Scientist: A lysine stands out among the valines and prolines of this site on TraK, the type-F conjugative transfer system secretin from an unclassified Endozoicomonas. The binder is an antibody Fv, numbered sequentially along each chain.

The target sequence is: MNKTHVVSVCLYCSLTLAAAPVKLQVSPGQQQPVTLSRLHLNRIVTPFAAPQIRTIDQADIRIEGSVIYLSSQQEKPFVVYITPHDNESHALSLLVTPLDVPPKEIQLSLSKQWQQKNQP

The starting design is: VH: QVQLQQSGAEVKKPGESLKISCKGSGYTFTLSAIGWVRQMPGKGLEWMGIILLPDSDIRYSPSFQGQVTISADKSISTAYMQWSSLKASDTAMYYCARRAIEYDSSSGAHYLSDKPIWGQGTMVTVSS VL: DIQMTQSPSTLSASVGDRVTITCRASQSIRNRLAWYQQKPGKAPKLLIYQASKLESGVPSRFSGSESGTEFTLTISSLQPDDFATYYCQQLLLSPYTFGQGTKLEIK

The two are predicted to dock like this:
């Protein structure tokens, strides 16, 4: 078996599908409970084009467009704040309970009720 | 007292739809998970799937993926299992079981309880 | 996925006997194992949790132990009420699989 076949098998394995996304409607000012994998990288799709995030120092974070990749081996619940481009008055608040579960994708959207109250 | 009350026995024909329920009481429903277990007549226990209630995250056993739908209505503390088209092979007893999300003060961690609480079961019979 | 292999599938014994039932996990599950007793038409009853801890109200003749990935349920002196089917379940990672069951019958 040559080295190119081994590389191809590894690339094929990396294309396995993730678990179905969890879709949540959230409102600024209300804390949303979530569960995330303590064992794996999690993917948070935000409703913001350029989100900012504030959370504990032990979390590893990468932002790519509207998406936050987050991992932590922390077993304690922790809070994640997600804001649109340094506007803390519209922060989304997630209360994360880490559990021993497979990788998760969370898809966040703003509730229509909050959007109507805050329209110009 | 922590209790899980399941819906009553069902007699159905092949091809019919069905939704059975599991209502939790005596605890904070959203700080838990509800799992489902099948037992075909004379057979063992088979784990089907679970819903994590804080965010309604659903995980299925591979054997049941695409065969059933698990859901919940947090406002009435109720979890559901449903079939879009029943088969005779769906004849079985169906149990729900609750695992609390517990806090261990010594470790500072939350975990799913190792002491599930079981509902009484719902018998589903599917025959021509 | 974690497979739980339970043995024996059927066990015949007499009142007063010491009996053992074994479950083997296909990988480490730490102590995250439950033992259940089930009688016909009833939900499983929790006997042992975390491999070795006795549930409240369960007689002290029931005990659980672990060695690596092997878990054992022991009934030290079998009583008439103990004739039932027994299951193990791993509670570490989904899918939270059961052993195949052991039917304990009167000899």
């Amino acid at each position: 078996m040559n080295k190119t076949h081994v590389v191809s098998v590894c690339l094929y394995c990396s294309l396995t599908l993730a678990a179905a996304p969890v879709k949540l409607q959230v409102s600024p000012g209300q804390q949303q409970p979530v569960t995330l994998s303590r064992l794996h990288l999690n993917r948070i799709v935000t409703p913001f084009a350029a989100p900012q995030i504030r959370t504990i120092d032990q979390a590893d974070i990468r932002i790519e467009g509207s998406v936050i990749y987050l991992s932590s081996q922390q077993e304690k619940p922790f809070v994640v704040y997600i804001t649109p481009h340094d506007n803390e008055s519209h922060a989304l608040s997630l209360l994360v309970t880490p559990l021993d579960v497979p990788p998760k994708e969370i898809q966040l959207s703003l509730s229509k009720q909050w959007q109507q109250k805050n329209q110009p | 007292q922590v209790q899980l009350q399941q819906s009553g026995a069902e007699v159905k024909k092949p091809g019919e739809s069905l939704k059975i329920s599991c209502k939790g009481s005596g605890y904070t429903f959203t700080l838990s998970a509800i799992g489902w277990v099948r037992q075909m007549p004379g057979k063992g226990l088979e784990w089907m799937g679970i819903i994590l209630l804080p965010d309604s995250d659903i995980r299925y056993s591979p054997s049941f993926q695409g065969q059933v739908t698990i859901s919940a209505d947090k406002s009435i503390s109720t979890a559901y299992m449903q079939w879009s088209s029943l088969k005779a092979s769906d004849t079985a007893m169906y149990y729900c079981a609750r695992r609390a999300i517990e806090y261990d003060s010594s470790s500072g961690a939350h975990y799913l309880s190792d002491k599930p609480i079981w509902g009484q079961g719902t018998m589903v019979t599917v025959s021509s | 996925d974690i497979q739980m292999t339970q043995s024996p599938s059927t066990l015949s014994a007499s009142v007063g006997d010491r009996v053992t039932i074994t479950c083997r996990a296909s990988q480490s599950i730490r102590n995250r194992l439950a033992w259940y007793q089930q009688k016909p038409g009833k939900a499983p009853k929790l006997l042992i949790y975390q491999a070795s801890k006795l549930e409240s109200g369960v007689p002290s003749r029931f005990s659980g132990s672990e060695s690596g990935t092997e878990f054992t349920l022991t009934i030290s002196s079998l009583q008439p009420d103990d004739f039932a089917t027994y299951y193990c379940q791993q509670l570490l990672l989904s899918p939270y699989t059961f052993g195949q069951g052991t039917k304990l019958e009167i000899k």

What kind of evidence do we have?

Colleague: Every structure and every effect on binding here comes from computation, with nothing measured. I call the antibody's residues heavy or light, and compare each mutant with the baseline, the best design up to that point.

Scientist: What happens with heavy His110→Tyr, in CDR-H3?

Colleague: The starting design has no reliable placement on the target, so the histidine's contacts are unknown. The mutant ranks higher and becomes the baseline. Heavy Tyr110 makes a backbone hydrogen bond to target Arg38 and rests against target Pro77 and Thr97. The larger ring probably covers that partly nonpolar patch better.

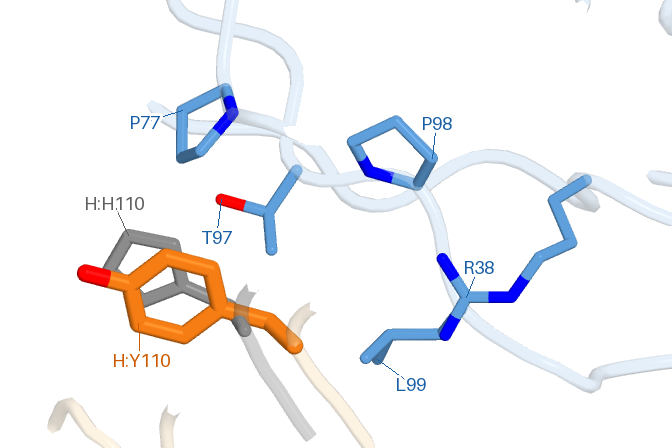
Heavy His110→Tyr near target Arg38, Pro77 and Thr97, with the old side chain gray, the new one orange and target residues blue. The close-ups each come from a single predicted structure, whose polar contacts are dashed; the description keeps to bonds found in a majority of the models.

Scientist: How about heavy Asp55→Phe + light Arg30→Glu?

Colleague: Heavy Asp55, in CDR-H2, sits against target Val22, Leu24, Val34 and Thr35. It hydrogen-bonds to that threonine's backbone and side chain and forms a salt bridge with target Lys104. Light Arg30, in CDR-L1, pairs with target Asp100. The combination is predicted to diminish binding sharply, leaving no dependable model of the complex. Phenylalanine cannot make those polar bonds, and glutamate would face a like charge, so either could be responsible.

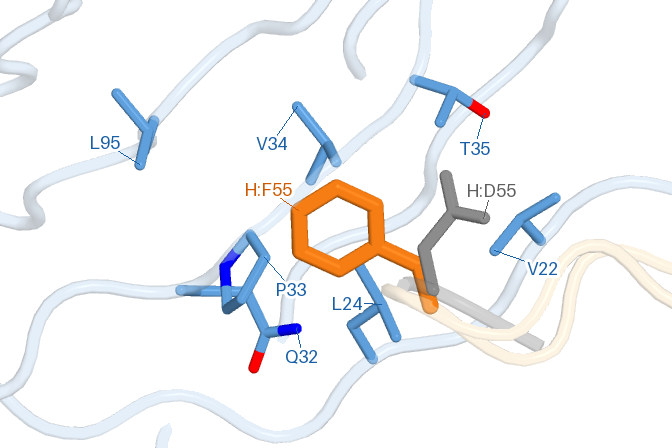
Heavy Asp55→Phe, overlaid on the baseline pose, with target Val22, Leu24, Val34 and Thr35.

Scientist: And heavy Arg59→Lys + heavy Tyr103→Phe + heavy Gly108→Phe + light Leu92→Val?

Colleague: Heavy Arg59, in CDR-H2, leans on target Ala19. In CDR-H3, heavy Tyr103 grazes target Lys76, and heavy Gly108 grazes target Glu75 and Lys76. Light Leu92, in CDR-L3, just reaches target Asp100. This mutant ranks lower. Of the new residues, only heavy Phe108 keeps even a faint contact, although light Leu93 now meets target Pro102. Several small losses may add up.

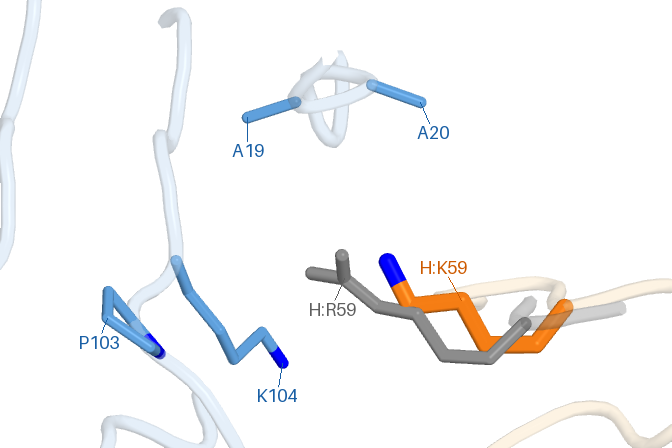
Heavy Arg59→Lys beside target Ala19, Ala20 and Lys104.

Scientist: What comes of heavy Asp55→Thr + light Ser94→Arg?

Colleague: The aspartate holds its bonds to target Thr35 and Lys104, while light Ser94, in CDR-L3, brushes target Pro102. The pair ranks far lower, and its position on the target is uncertain. Threonine is small and polar but cannot form the salt bridge. That may be the cost, though the bulky new arginine could also interfere.

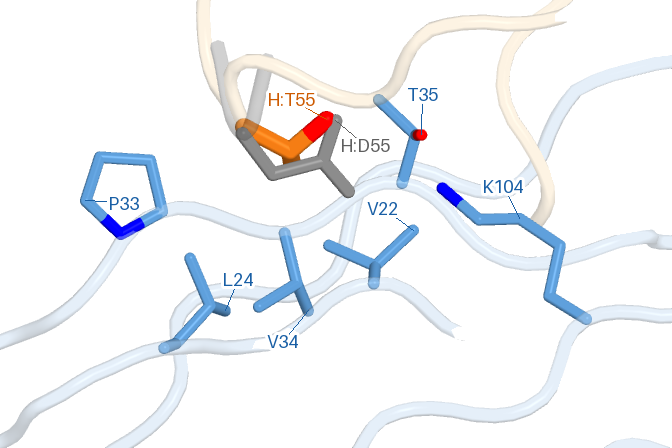
Heavy Asp55→Thr, overlaid on the baseline pose, with target Val22, Thr35 and Lys104.

Scientist: What does heavy Arg59→Trp do by itself?

Colleague: It replaces the side chain lying against target Ala19, and is predicted to diminish binding greatly. No trustworthy pose emerges. I suspect that a broad, rigid ring cannot fit where a flexible arginine can.

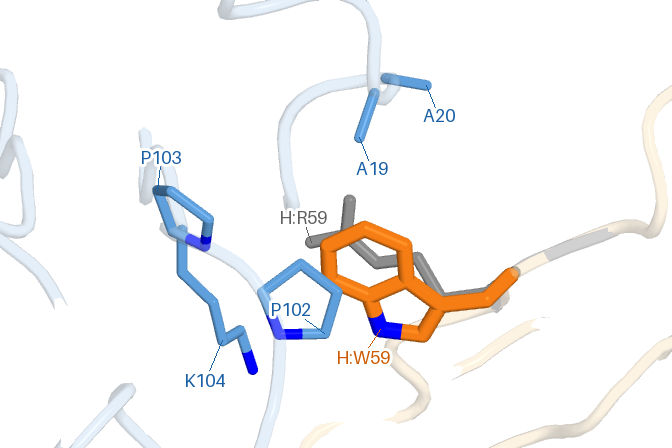
Heavy Arg59→Trp, overlaid on the baseline pose, with target Ala19, Pro102 and Lys104.

Scientist: Where does heavy Leu52→His + heavy Asp55→Trp land?

Colleague: Heavy Leu52, also in CDR-H2, lightly contacts target Thr35 and Val101, beside the aspartate's polar network. The mutant ranks far lower and cannot be placed with confidence. Tryptophan gives up the carboxylate, as phenylalanine and threonine do, which suggests a shared cause. Each comes with another substitution, however, so the aspartate's role is not isolated.

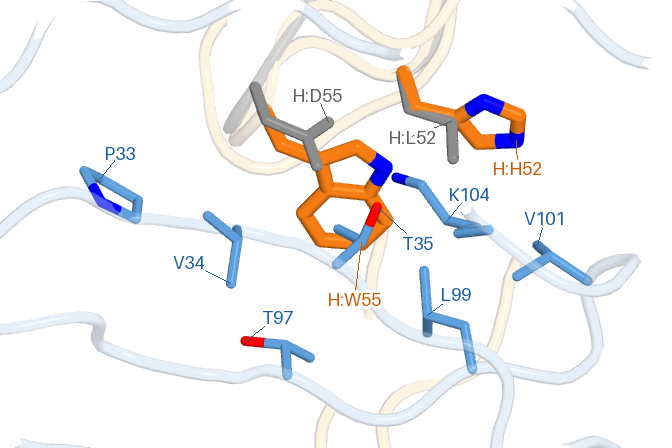
Heavy Leu52→His + heavy Asp55→Trp, overlaid on the baseline pose, with target Thr35, Val101 and Lys104.

Scientist: And heavy Arg59→Pro?

Colleague: Again the arginine's contact is target Ala19. Proline is predicted to diminish binding severely, with no clear docking arrangement. It restricts the backbone and removes an amide hydrogen, so it may distort the support for CDR-H2.

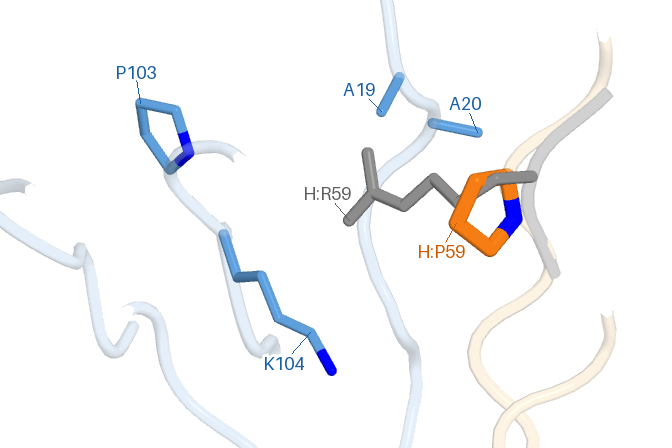
Heavy Arg59→Pro with target Ala19, Ala20 and Lys104.

Scientist: How does heavy Ala109→Gln fare?

Colleague: This CDR-H3 alanine rests on target Glu75. The mutant ranks about level, so the baseline stays. Glutamine keeps that contact and reaches target Arg38, but heavy Asp55 loses its packing against target Thr35, and heavy Ile101 its packing against target Leu99. The gain and the losses plausibly cancel.

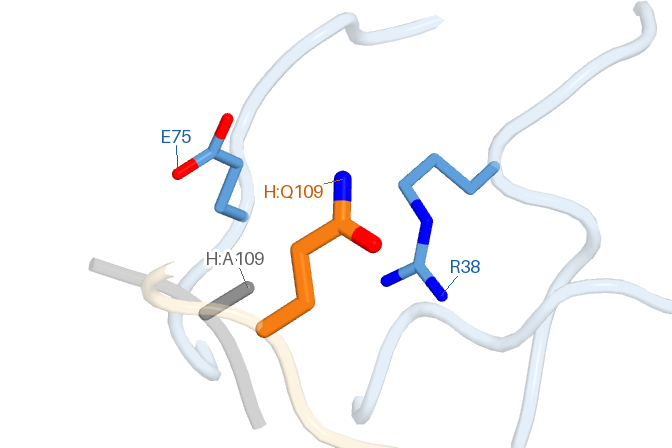
Heavy Ala109→Gln beside target Arg38 and Glu75.

Scientist: What about heavy Tyr110→Leu + light Arg30→Tyr + light Leu92→Tyr + light Ser94→Gly?

Colleague: Heavy Tyr110 engages target Arg38, Pro77 and Thr97. Light Arg30 has its salt bridge to target Asp100, and light Leu92 and Ser94 skim target Asp100 and Pro102, respectively. Together the substitutions rank much lower, and the pose is unresolved. Losing the aromatic ring or the salt bridge could explain it, but I cannot separate the four effects.

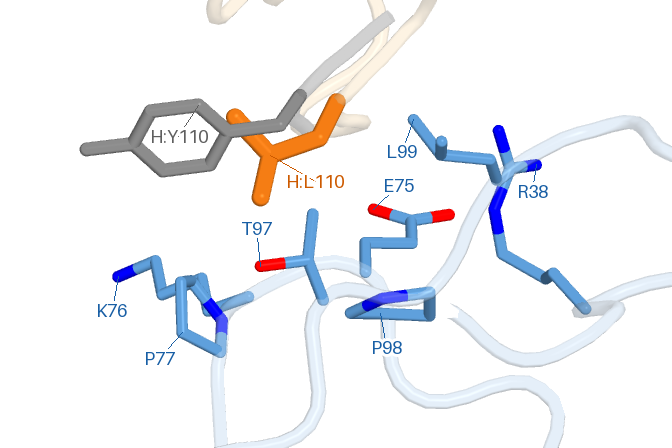
Heavy Tyr110→Leu among target Arg38, Pro77 and Thr97.

Scientist: What is the prediction for heavy Arg59→Thr?

Colleague: Compared with arginine against target Ala19, threonine ranks lower. It makes no lasting contact with the target, probably because it is too short to reach.

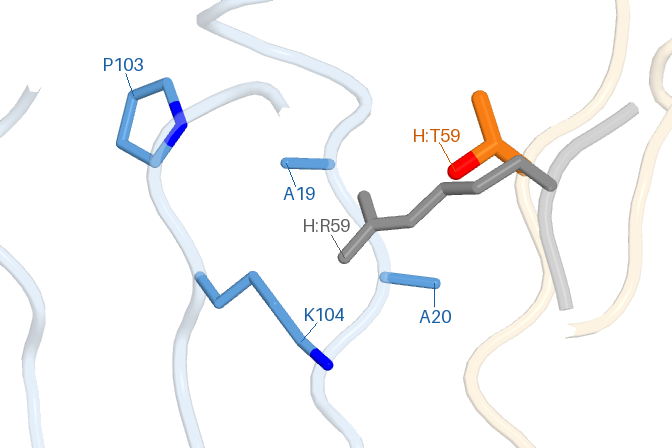
Heavy Arg59→Thr with target Ala19, Ala20 and Lys104.

Scientist: And heavy Gly108→Lys + heavy Tyr111→Gln?

Colleague: Both lie at the fringe of the interface, the glycine near target Glu75 and Lys76, the tyrosine near target Arg38 and Leu99. The pair is predicted to boost binding and is carried forward. Heavy Lys108 only grazes target Glu75, and heavy Gln111 only grazes target Leu99. Meanwhile, heavy Ala109 shifts from target Glu75 to Arg38, and heavy Tyr110 adds target Lys76. Attraction between lysine and glutamate may help, as may a resettling of the loop, but neither substitution can take the credit alone.

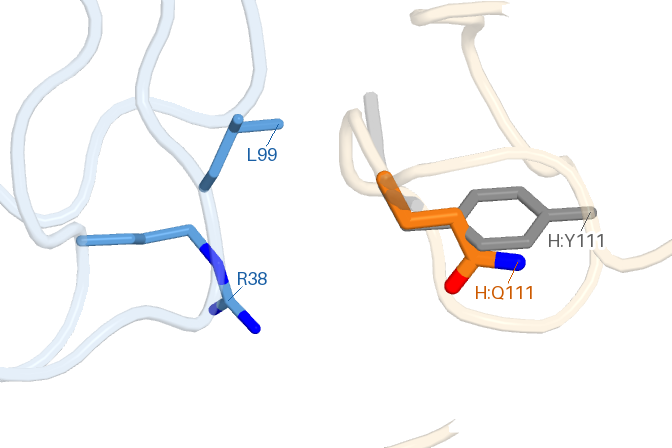
Heavy Tyr111→Gln near target Arg38 and Leu99.

Scientist: How does heavy Arg59→Ile compare?

Colleague: In this baseline, the arginine has only glancing contacts with target Ala19, Pro102 and Lys104. The mutant ranks higher and takes over as the baseline. Isoleucine settles against target Val101. Heavy Ala109 returns from target Arg38 to Glu75, and heavy Tyr110 makes backbone hydrogen bonds with both while leaving target Thr97.

My inference is that this spot suits a medium-sized hydrophobic side chain. Threonine is smaller and polar, lysine is charged, tryptophan is oversized and proline constrains the backbone. Those four belong to an earlier baseline, though, so the comparison is imperfect.

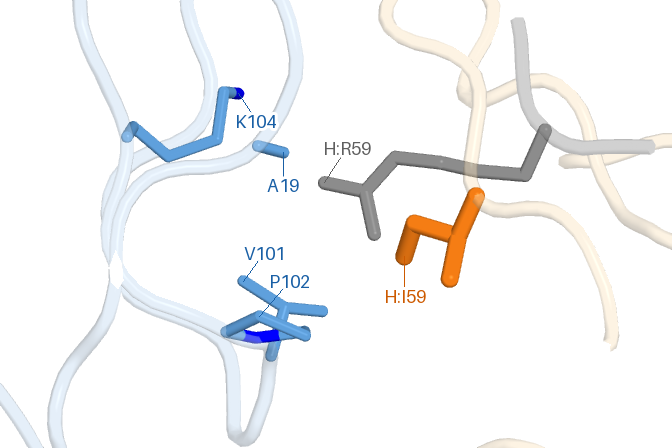
Heavy Arg59→Ile with target Ala19, Val101, Pro102 and Lys104.

Scientist: What happens with heavy Thr28→Asp + heavy Ala33→Ser + heavy Asp57→Ser + heavy Leu112→Ile?

Colleague: The first two, in CDR-H1, have no consistent target contact. Heavy Asp57, in CDR-H2, lies against target Val22 and Lys104 and forms a salt bridge with the lysine. Heavy Leu112, in CDR-H3, just reaches target Leu99. This set is predicted to boost binding, and all four enter the baseline.

Heavy Ser57 stays against target Val22 and trades the salt bridge for hydrogen bonds to target Thr35 and Lys104. Heavy Ile112 sits more firmly on target Leu99, while the CDR-H1 pair still has no steady contact. Heavy Tyr110 regains target Thr97, and heavy Pro54 loses target Pro33. With heavy Asp55 already pairing with the lysine, a neutral hydrogen-bonding neighbour may suit better than a second acid, though the isoleucine could matter just as much.

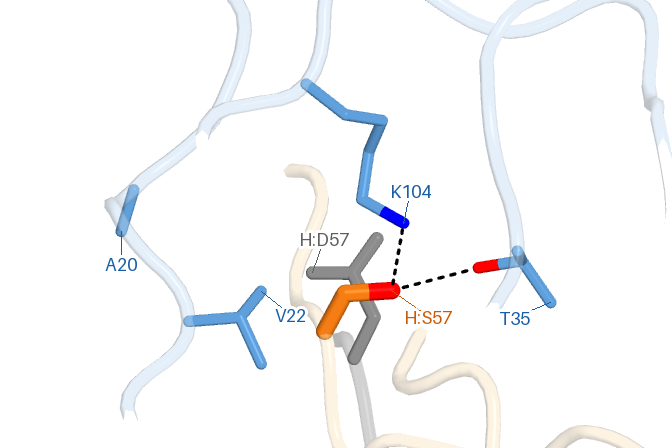
Heavy Asp57→Ser among target Val22, Thr35 and Lys104.

Scientist: And heavy Pro54→Leu + heavy Tyr103→Asn + heavy Ala109→Leu + heavy Ile112→Met?

Colleague: In that order, the old residues rest on target Thr35, Lys76, Glu75 and Leu99. The mutant ranks far lower. Heavy Leu54 adds target Pro33 and heavy Leu109 adds target Arg38, but heavy Asn103 loses contact, and heavy Met112 merely brushes target Val101. Heavy Asp55 exchanges packing on target Leu24 for Thr35, and heavy Tyr110 leaves target Lys76. The lost contacts around target Lys76 and Leu99 may outweigh the additions, and removing proline may loosen CDR-H2.

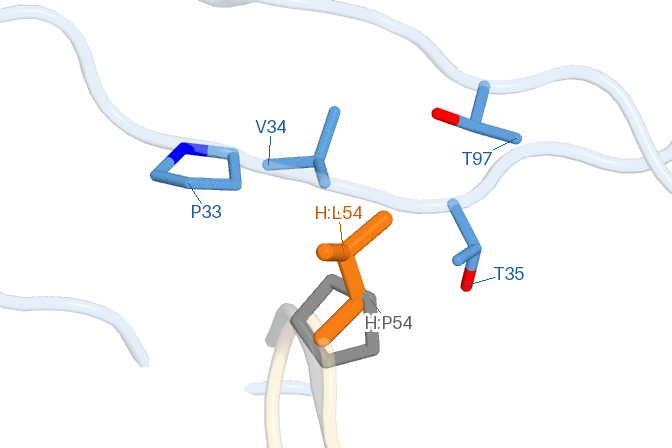
Heavy Pro54→Leu beside target Pro33, Val34 and Thr35.

Scientist: Which design is best overall?

Colleague: It carries His110→Tyr + Gly108→Lys + Tyr111→Gln + Arg59→Ile + Thr28→Asp + Ala33→Ser + Asp57→Ser + Leu112→Ile, all in the heavy chain. It ranks far higher than the start, and its interface is predicted with confidence.

Its sequence is: VH: QVQLQQSGAEVKKPGESLKISCKGSGYDFTLSSIGWVRQMPGKGLEWMGIILLPDSSIIYSPSFQGQVTISADKSISTAYMQWSSLKASDTAMYYCARRAIEYDSSSKAYQISDKPIWGQGTMVTVSS VL: DIQMTQSPSTLSASVGDRVTITCRASQSIRNRLAWYQQKPGKAPKLLIYQASKLESGVPSRFSGSESGTEFTLTISSLQPDDFATYYCQQLLLSPYTFGQGTKLEIK

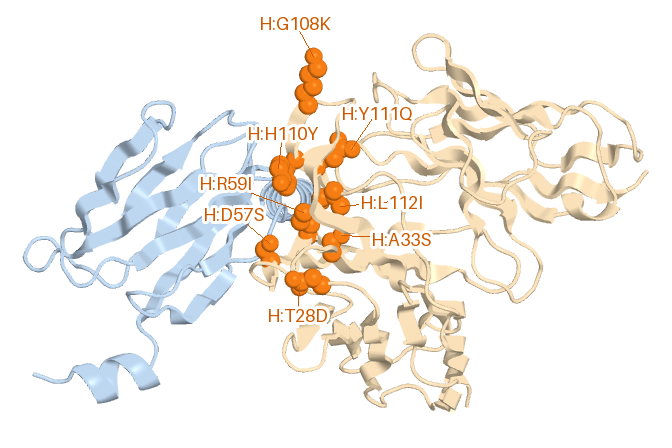
The whole final complex, with the target pale blue, the binder pale orange and side chains that differ from the start as orange spheres.

Scientist: So what does this target want from a binder?

Colleague: The predictions favor an interface carried by two heavy-chain loops. In CDR-H2, they favor an aspartate at heavy 55 and probably a small, neutral hydrogen-bonding residue at heavy 57, both addressing target Thr35 and Lys104. Heavy Leu52 and Pro54 pack against that threonine, and a medium-sized hydrophobic residue at heavy 59 covers target Val101 and Pro102. Heavy Gln65, in the framework, adds a contact with target Leu17.

In CDR-H3, they favor tyrosine at heavy 110, lying against target Lys76, Pro77 and Thr97, with backbone hydrogen bonds to target Arg38 and Glu75. Heavy Tyr103 and Ala109 meet target Lys76 and Glu75, while the aliphatic heavy Ile101 and Ile112 share target Leu99. Of the retained substitutions, only heavy Tyr110 and Ile59 are supported by single mutants.

The predictions argue most directly against tryptophan or proline at heavy 59, and less strongly against threonine there. The combined mutants also caution against replacing heavy Asp55, removing the ring at heavy 110, breaking the salt bridge from light Arg30 to target Asp100, or giving up the packing on target Lys76 and Leu99 for new contacts elsewhere.